# Design review: a minibinder for an Acidobacteriota mRNA interferase

The starting design is a 68-residue helical minibinder that lays its second and third helices against an mRNA interferase from Acidobacteriota. All structures and binding outcomes described here are computed, not measured.

Target sequence, possibly one domain of the protein: MATLVGGPPPPPQPWRGEIWFVPFPSDPPGKFERPVVVISPDTRNQHPRADTVLVVPLSTTVRSSPTHITMKPGETGLDYVCDIQAESITTIRKETLRRPRTATRRLGEAQIREIARCVVKALGFLPDGL

Starting design: SSQRERNRASIKRLKRRAKHALKARIFIAALDKAERKLNGIDPDIMEAVLDSLKILIDEDVAKAAAAS

This is the structural model for those sequences.
């Protein structure tokens, strides 16, 4: 718990692989906040002077794609099937991160590695078949 | 810039580590390509690419070391 008399609270400092919620400016009005997974390194995520993190959004629209990872209910802390959409990687200000209403879920190393593979593939830096 | 110098040094260390790891050598070529594009690409997106490639390189190097 951070207590700052007369100042704003410090922004969240997430860990890589954690599932958080953020509002997306491009969403229609009245939309819920979207779940995201933090994929930036912890040296940035936990750095007191770094204001942003990199995230990949989750979507309830499940579509087969080489750059999507389909997650089973419970694996993200969410009770529904969703896709991690690596091609939609984006920069988010830490101050916009919202904790899930339940405990924050953190993906494992194997899941983070698969996300990394999908990010690099989505951005065109891997040869075909890798 | 000093960031480009740090990137190049990291790439050289990874090349030495990856000498016997075939996929890691391919990932390093992708890393070199990405590093060359730094000035033409959003820095945050490039950071994500470089970090992701390092994860993949480290995994492949560890697999090669375990197989030896």
């Amino acid at each position: 718990m951070a207590t700052l008399v007369g100042g704003p609270p410090p922004p969240p400092q997430p860990w890589r692989g954690e599932i958080w919620f953020v509002p997306f400016p491009s969403d229609p009005p009245g939309k819920f906040e979207r779940p995201v997974v933090v994929i930036s390194p912890d040296t940035r995520n936990q750095h007191p002077r770094a204001d942003t993190v990199l995230v990949v959004p989750l979507s309830t629209t499940v579509r087969s794609s080489p750059t999507h990872i389909t997650m089973k209910p419970g694996e993200t802390g969410l009770d529904y099937v969703c896709d991690i959409q690596a091609e939609s990687i984006t920069t988010i200000r830490k101050e916009t991160l919202r904790r899930p209403r339940t405990a924050t879920r953190r993906l494992g190393e194997a899941q983070i590695r698969e996300i990394a593979r999908c990010v690099v593939k989505a951005l065109g830096f891997l040869p075909d078949g890798l | 810039s000093s960031q480009r110098e740090r990137n190049r040094a990291s790439i050289k260390r990874l090349k030495r580590r990856a000498k016997h790891a075939l996929k890691a050598r391919i990932f390093i070529a992708a890393l070199d390509k990405a590093e060359r594009k730094l000035n033409g690409i959003d820095p945050d997106i490039m950071e994500a690419v470089l970090d992701s490639l390092k994860i993949l390189i480290d995994e492949d190097v560890a697999k090669a070391a375990a197989a030896s």

Binder helix 3 makes most of the contact. Its I45, V49 and L53 meet a hydrophobic patch formed by target V120, L123 and F125. Its acidic residues form salt bridges on either side, D44 and E47 with target R44, and E59 with target R113. Binder helix 2 covers the target loop bearing F125, L126 and L130.

Each variant is compared with the reference, the best design so far, and a substitution is carried forward only when it improves the prediction.

## I55V

Binder I55, in helix 3, rests against target R113. Shortened to valine, it gives a binder predicted to hold the target less strongly. The variant cannot be placed reliably on the target, so its contacts are unknown. Valine has one carbon fewer and may fall short of the arginine's aliphatic stem.

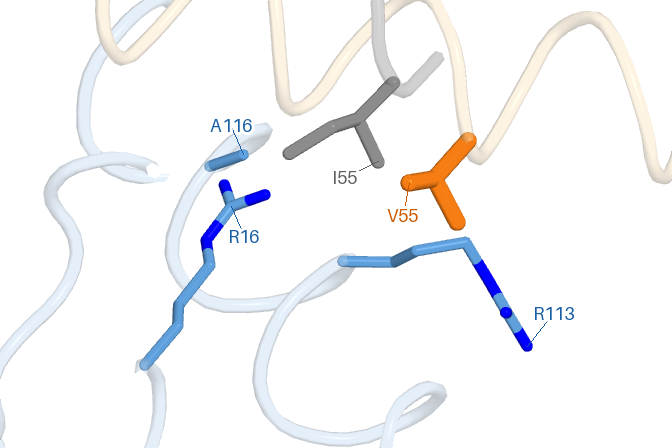
I55V beside target R16, R113 and A116, with the old side chain in gray, the new one in orange and target residues in blue. The close-ups each come from a single predicted structure, whose polar contacts are dashed; the discussion ignores those that don't recur across predictions.

## L53W

Binder L53, in the middle of helix 3, touches target V120. For this binder, L53W is predicted to help binding, and the variant becomes the reference. The tryptophan hydrogen-bonds to the backbone of target F125 and lies against target P127, while binder K37 gains a hydrogen bond to the backbone of target G124. The indole's reach and its NH donor plausibly engage this loop in a way leucine cannot.

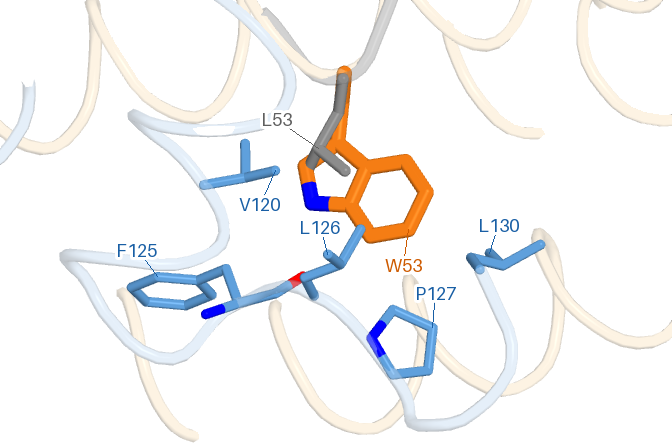
L53W with target V120, F125, L126, P127 and L130.

## L22G

Binder L22 sits in a loop and has no lasting contact with the target. Carrying L22G, the modelled complex appears less stable than the reference. The glycine makes no steady contact either, but hydrogen bonds from binder K37 and D44 to target G124 and T91, respectively, disappear. A more flexible loop may position the helices less firmly.

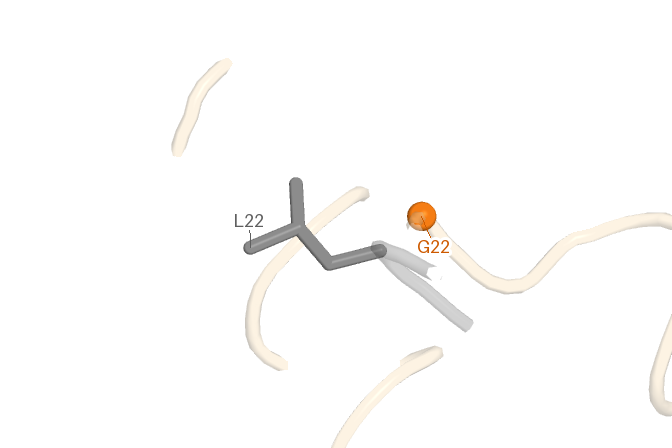
L22G, with no target residue near enough to show.

## A24S

Binder A24, in helix 2, makes no consistent contact with the target. Built from the reference, the A24S variant is predicted to be the weaker binder. No dependable binding geometry emerges, so contacts cannot explain the result. Serine favors helices less than alanine does, which suggests a cost to the binder's own fold.

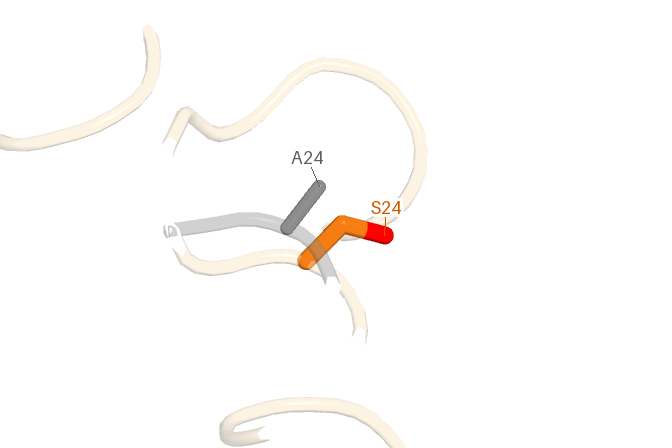
A24S, with no target residue in drawing range.

## W53V

Binder W53 bonds to the backbone of target F125 and leans on target P127. W53V is expected to make a much looser binder than the reference. Its position on the target is uncertain. Valine has no side-chain donor, and its short, β-branched shape probably both underfills the site and suits helix 3 poorly.

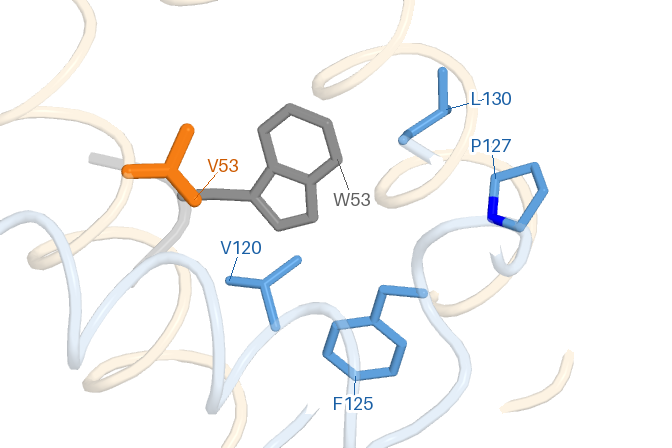
W53V with target V120, F125, P127 and L130.

## E47D

Binder E47, in helix 3, lies along target R44 and forms a salt bridge with it. Variant E47D gives a predicted loss of affinity. The aspartate only grazes target P41, and the bridge is gone. Since the charge is unchanged, the likely problem is that the shorter side chain cannot reach the arginine.

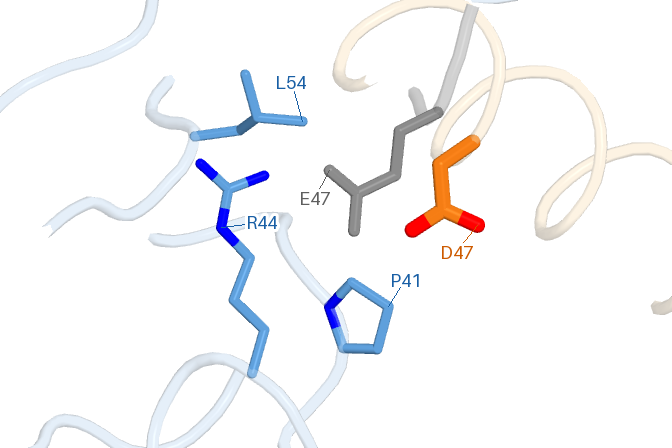
E47D with target P41, R44 and L54.

## A34T

Binder A34, in helix 2, sits against target F125. If it is replaced by threonine, the design is predicted to bind far less strongly. There is no trustworthy model of the new contacts. A larger, branched, partly polar side chain may simply not fit where the helix closes on the aromatic ring.

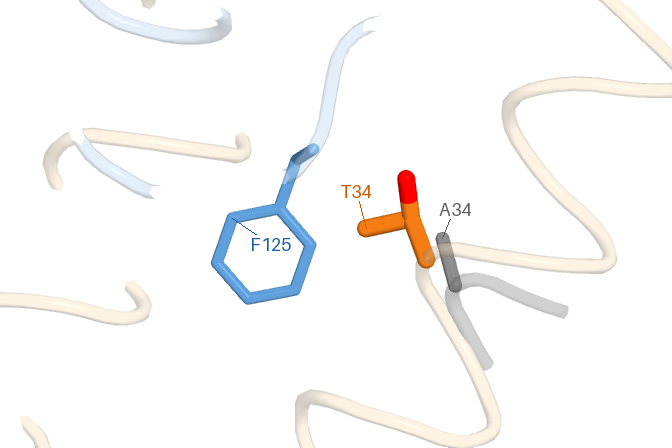
A34T beside target F125.

## L56F

Binder L56, in helix 3, contacts target R117. For this binder, L56F is predicted to hinder binding severely. The variant finds no well-defined placement on the target. Both side chains are hydrophobic, so shape is the probable cause: a broad, rigid ring may not fit between the binder and target helices.

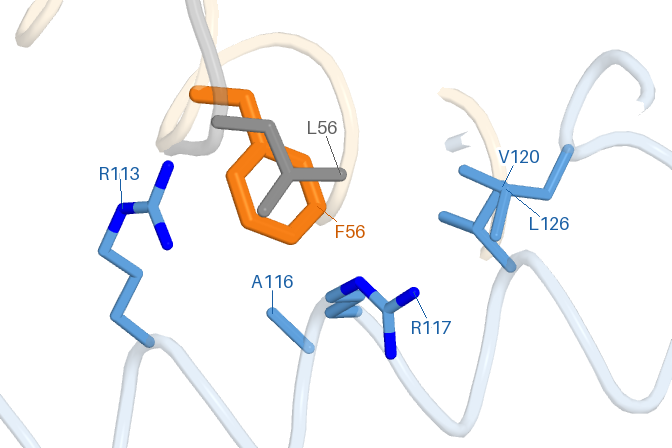
L56F among target R113, A116, R117, V120 and L126.

## D44E

Binder D44, early in helix 3, forms a salt bridge with target R44 and a hydrogen bond with target T91. With D44E, the computed complex appears less stable than the reference. The glutamate loses both interactions and merely brushes T91, while helix 2 rearranges its contacts around target F125. The added methylene seems to carry the carboxylate out of register with its partners.

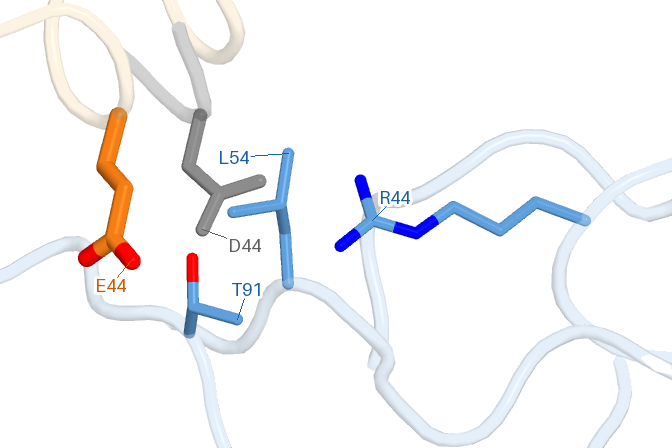
D44E with target R44, L54 and T91.

## K37E

Binder K37, in helix 2, lies across target F125 and hydrogen-bonds to the backbone of target G124. Set against the reference, the K37E variant is the weaker binder in prediction. The glutamate hardly reaches F125, and binder A34 and L38 also lose contact with that residue. Lysine probably fits because its long stem can cover the ring while its amine donates to a backbone carbonyl, which a carboxylate cannot do.

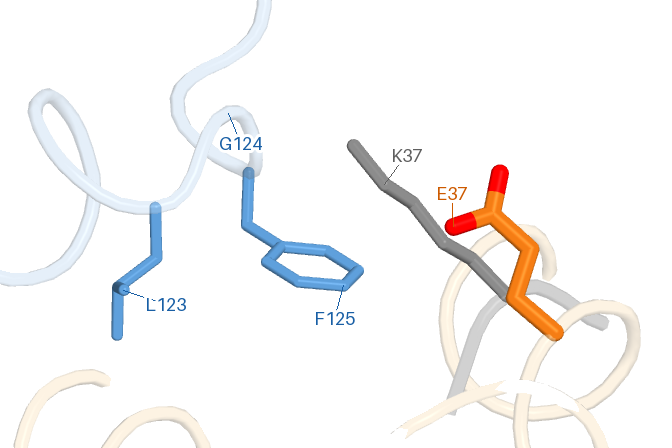
K37E with target L123, G124 and F125.

## I55V alongside L53W

In the reference carrying L53W, binder I55 touches target R113 and A116. Here I55V is expected to produce a far looser binder. Once again the bound arrangement is unresolved. Predicted losses in two backgrounds suggest that isoleucine's extra carbon fills useful space against the target helix.

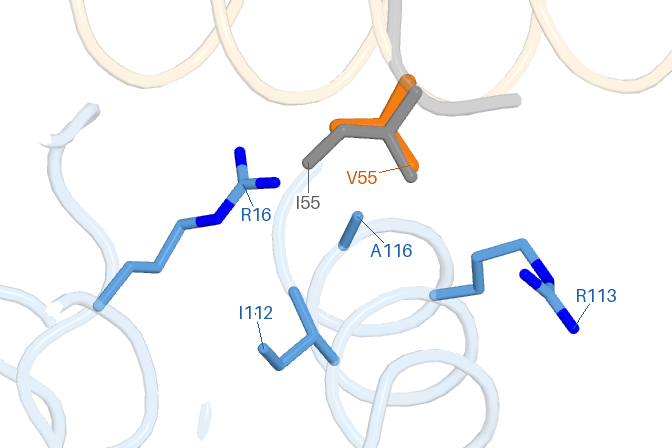
I55V with target R16, I112, R113 and A116.

## E59D

Binder E59, farther along helix 3, rests on target R113 and pairs with its charge. Variant E59D brings a predicted gain in affinity and joins L53W in the reference. Aspartate keeps both interactions. Elsewhere, binder K23 gains a hydrogen bond to the backbone of target G129, and binder W53 reaches target V120. A shorter acid may give up less freedom in forming the same bridge, though the distant changes could also contribute.

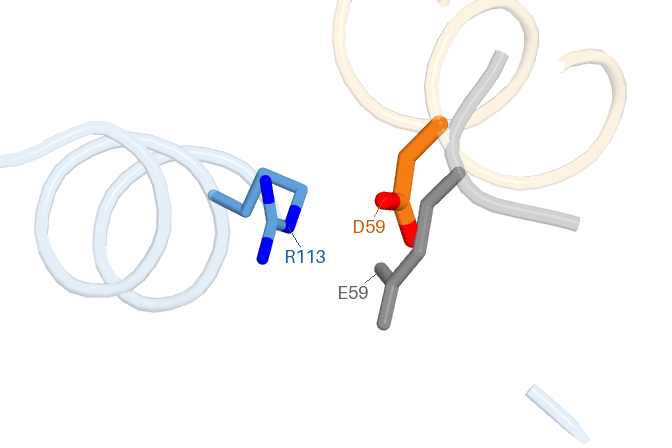
E59D beside target R113.

## W53L

Binder W53 now touches target V120 and F125 and bonds to the latter's backbone. If W53L restores the original leucine, the design is predicted to bind more strongly. This variant becomes the reference, differing from the start only by E59D.

Leucine keeps the contact with target V120, while binder K23 and K37 lose their hydrogen bonds to the target backbone. These contacts do not explain the gain. The preference between leucine and tryptophan may depend on the residue at binder position 59, or the reversal may reflect variability in the predictions.

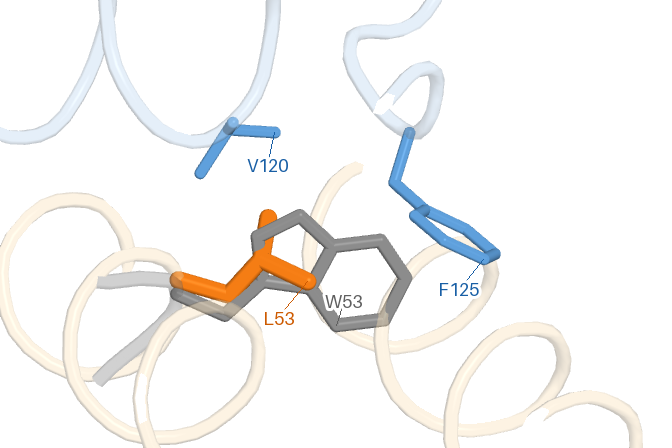
W53L with target V120 and F125.

## F27Y

Binder F27, in helix 2, lies against target P127 and L130. For this binder, F27Y helps predicted binding, and it is carried forward with E59D. The tyrosine settles against target L126 instead, and binder D44 adds close contact with target R44. No hydrogen bond from the new hydroxyl to the target appears, so the benefit may come from reseating the ring on the loop.

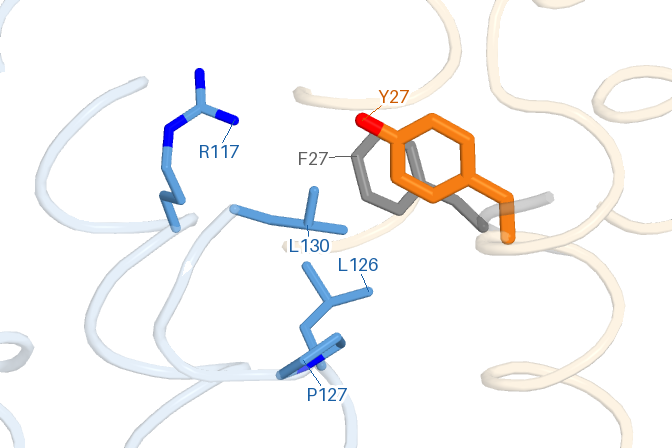
F27Y with target R117, L126, P127 and L130.

## A30V

Binder A30, in helix 2, only skims target F125 and L126. Carrying A30V, the modelled complex appears much less stable than the reference. Valine makes fuller contact with F125, but binder D44 loses its salt bridge to target R44, and binder I45 trades target L54 for L123. Extra bulk here may act as a wedge, gaining a local contact while disturbing helix 3.

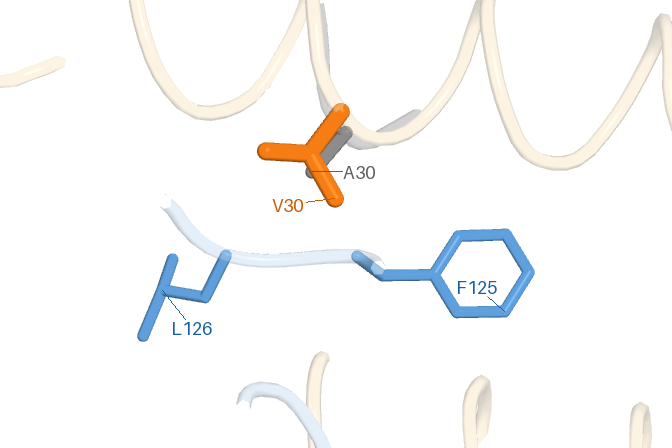
A30V with target F125 and L126.

## I41A

Binder I41, in the loop between helices 2 and 3, touches target F125. The I41A variant is predicted to be neither stronger nor weaker than the reference, and isoleucine stays. Alanine gives up the contact, while binder A30 comes to rest on F125. With several binder residues surrounding that ring, this one seems dispensable.

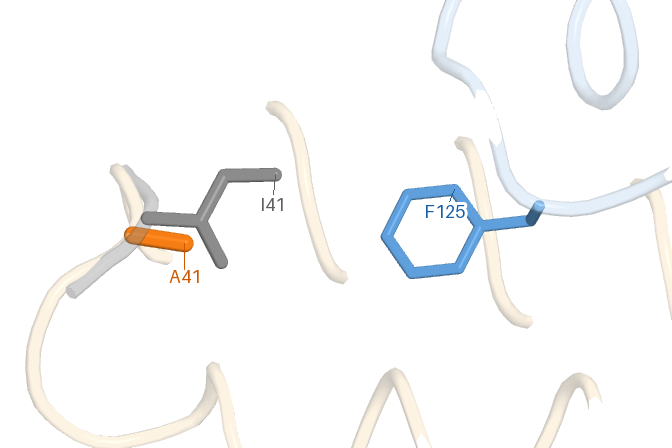
I41A beside target F125.

## D51E

Binder D51, in helix 3, forms a salt bridge with target R16 and sits against target P41. D51E is expected to make the binder looser than the reference. Glutamate retains both interactions, and the only contact lost is between binder I45 and target L54. That leaves the cause unclear, although accommodating a longer acid may nudge the helix.

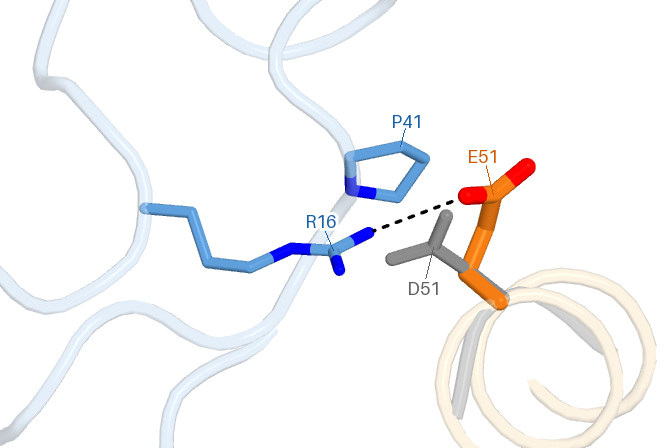
D51E with target R16 and P41.

## M46F

Binder M46, in helix 3, makes only glancing contact with target F125. Variant M46F leads to a large predicted loss of affinity. The phenylalanine finds no steady partner on the target, and the binder shifts position. Some new contacts form, but binder K33 loses its hold on target G124 and F125. A rigid ring in place of flexible methionine may alter how the binder's own helices fit together.

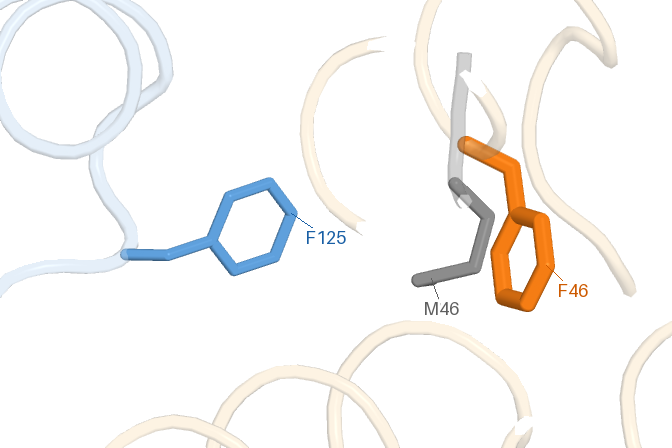
M46F beside target F125.

## The final design: F27Y and E59D

The best design carries F27Y and E59D, with the original leucine at position 53. It is predicted to bind far better than the start, and its interface is modelled with confidence.

Final design: SSQRERNRASIKRLKRRAKHALKARIYIAALDKAERKLNGIDPDIMEAVLDSLKILIDDDVAKAAAAS

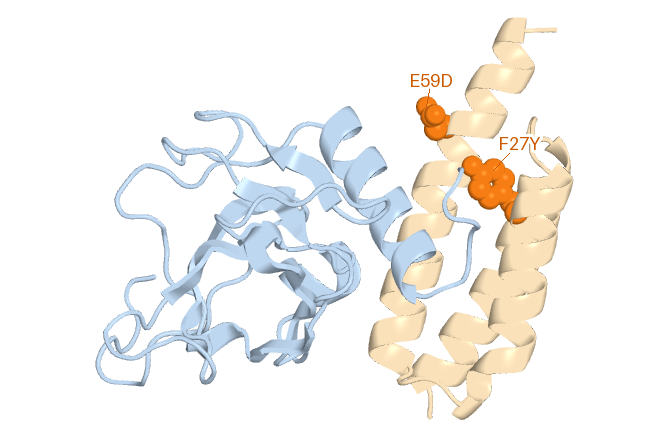
The final complex, with the target in pale blue, the binder in pale orange and the side chains changed by F27Y and E59D as orange spheres.

## What this target wants from a binder

The predictions favor a hydrophobic face on binder helix 3, with I45 on target L54, V49 on target F125, L53 on target V120, and I55 and L56 along target R113, A116 and R117. Shape matters on this face: isoleucine is preferred to valine at binder position 55, and leucine to phenylalanine at 56. Position 53 accepts leucine or tryptophan, each favored in one comparison, whereas valine fares very poorly.

Around that face, the predictions favor acids of particular lengths facing the target's arginines. Binder D44 and E47 pair with target R44, binder D51 with target R16, and binder D59 with target R113. Every exchange between aspartate and glutamate changes the predicted outcome, so matching the charge is not enough.

On binder helix 2, the favored arrangement encloses target F125 with long lysines at 33 and 37 and small alanines at 30 and 34, while tyrosine at 27 meets target L126. Loop position 41 tolerates alanine. The changes to avoid are branched residues at 30 and 34, an acid at 37 and phenylalanine at 46. Glycine at 22 and serine at 24 are also disfavored, which suggests that positions without steady target contact still help hold the binding face in shape.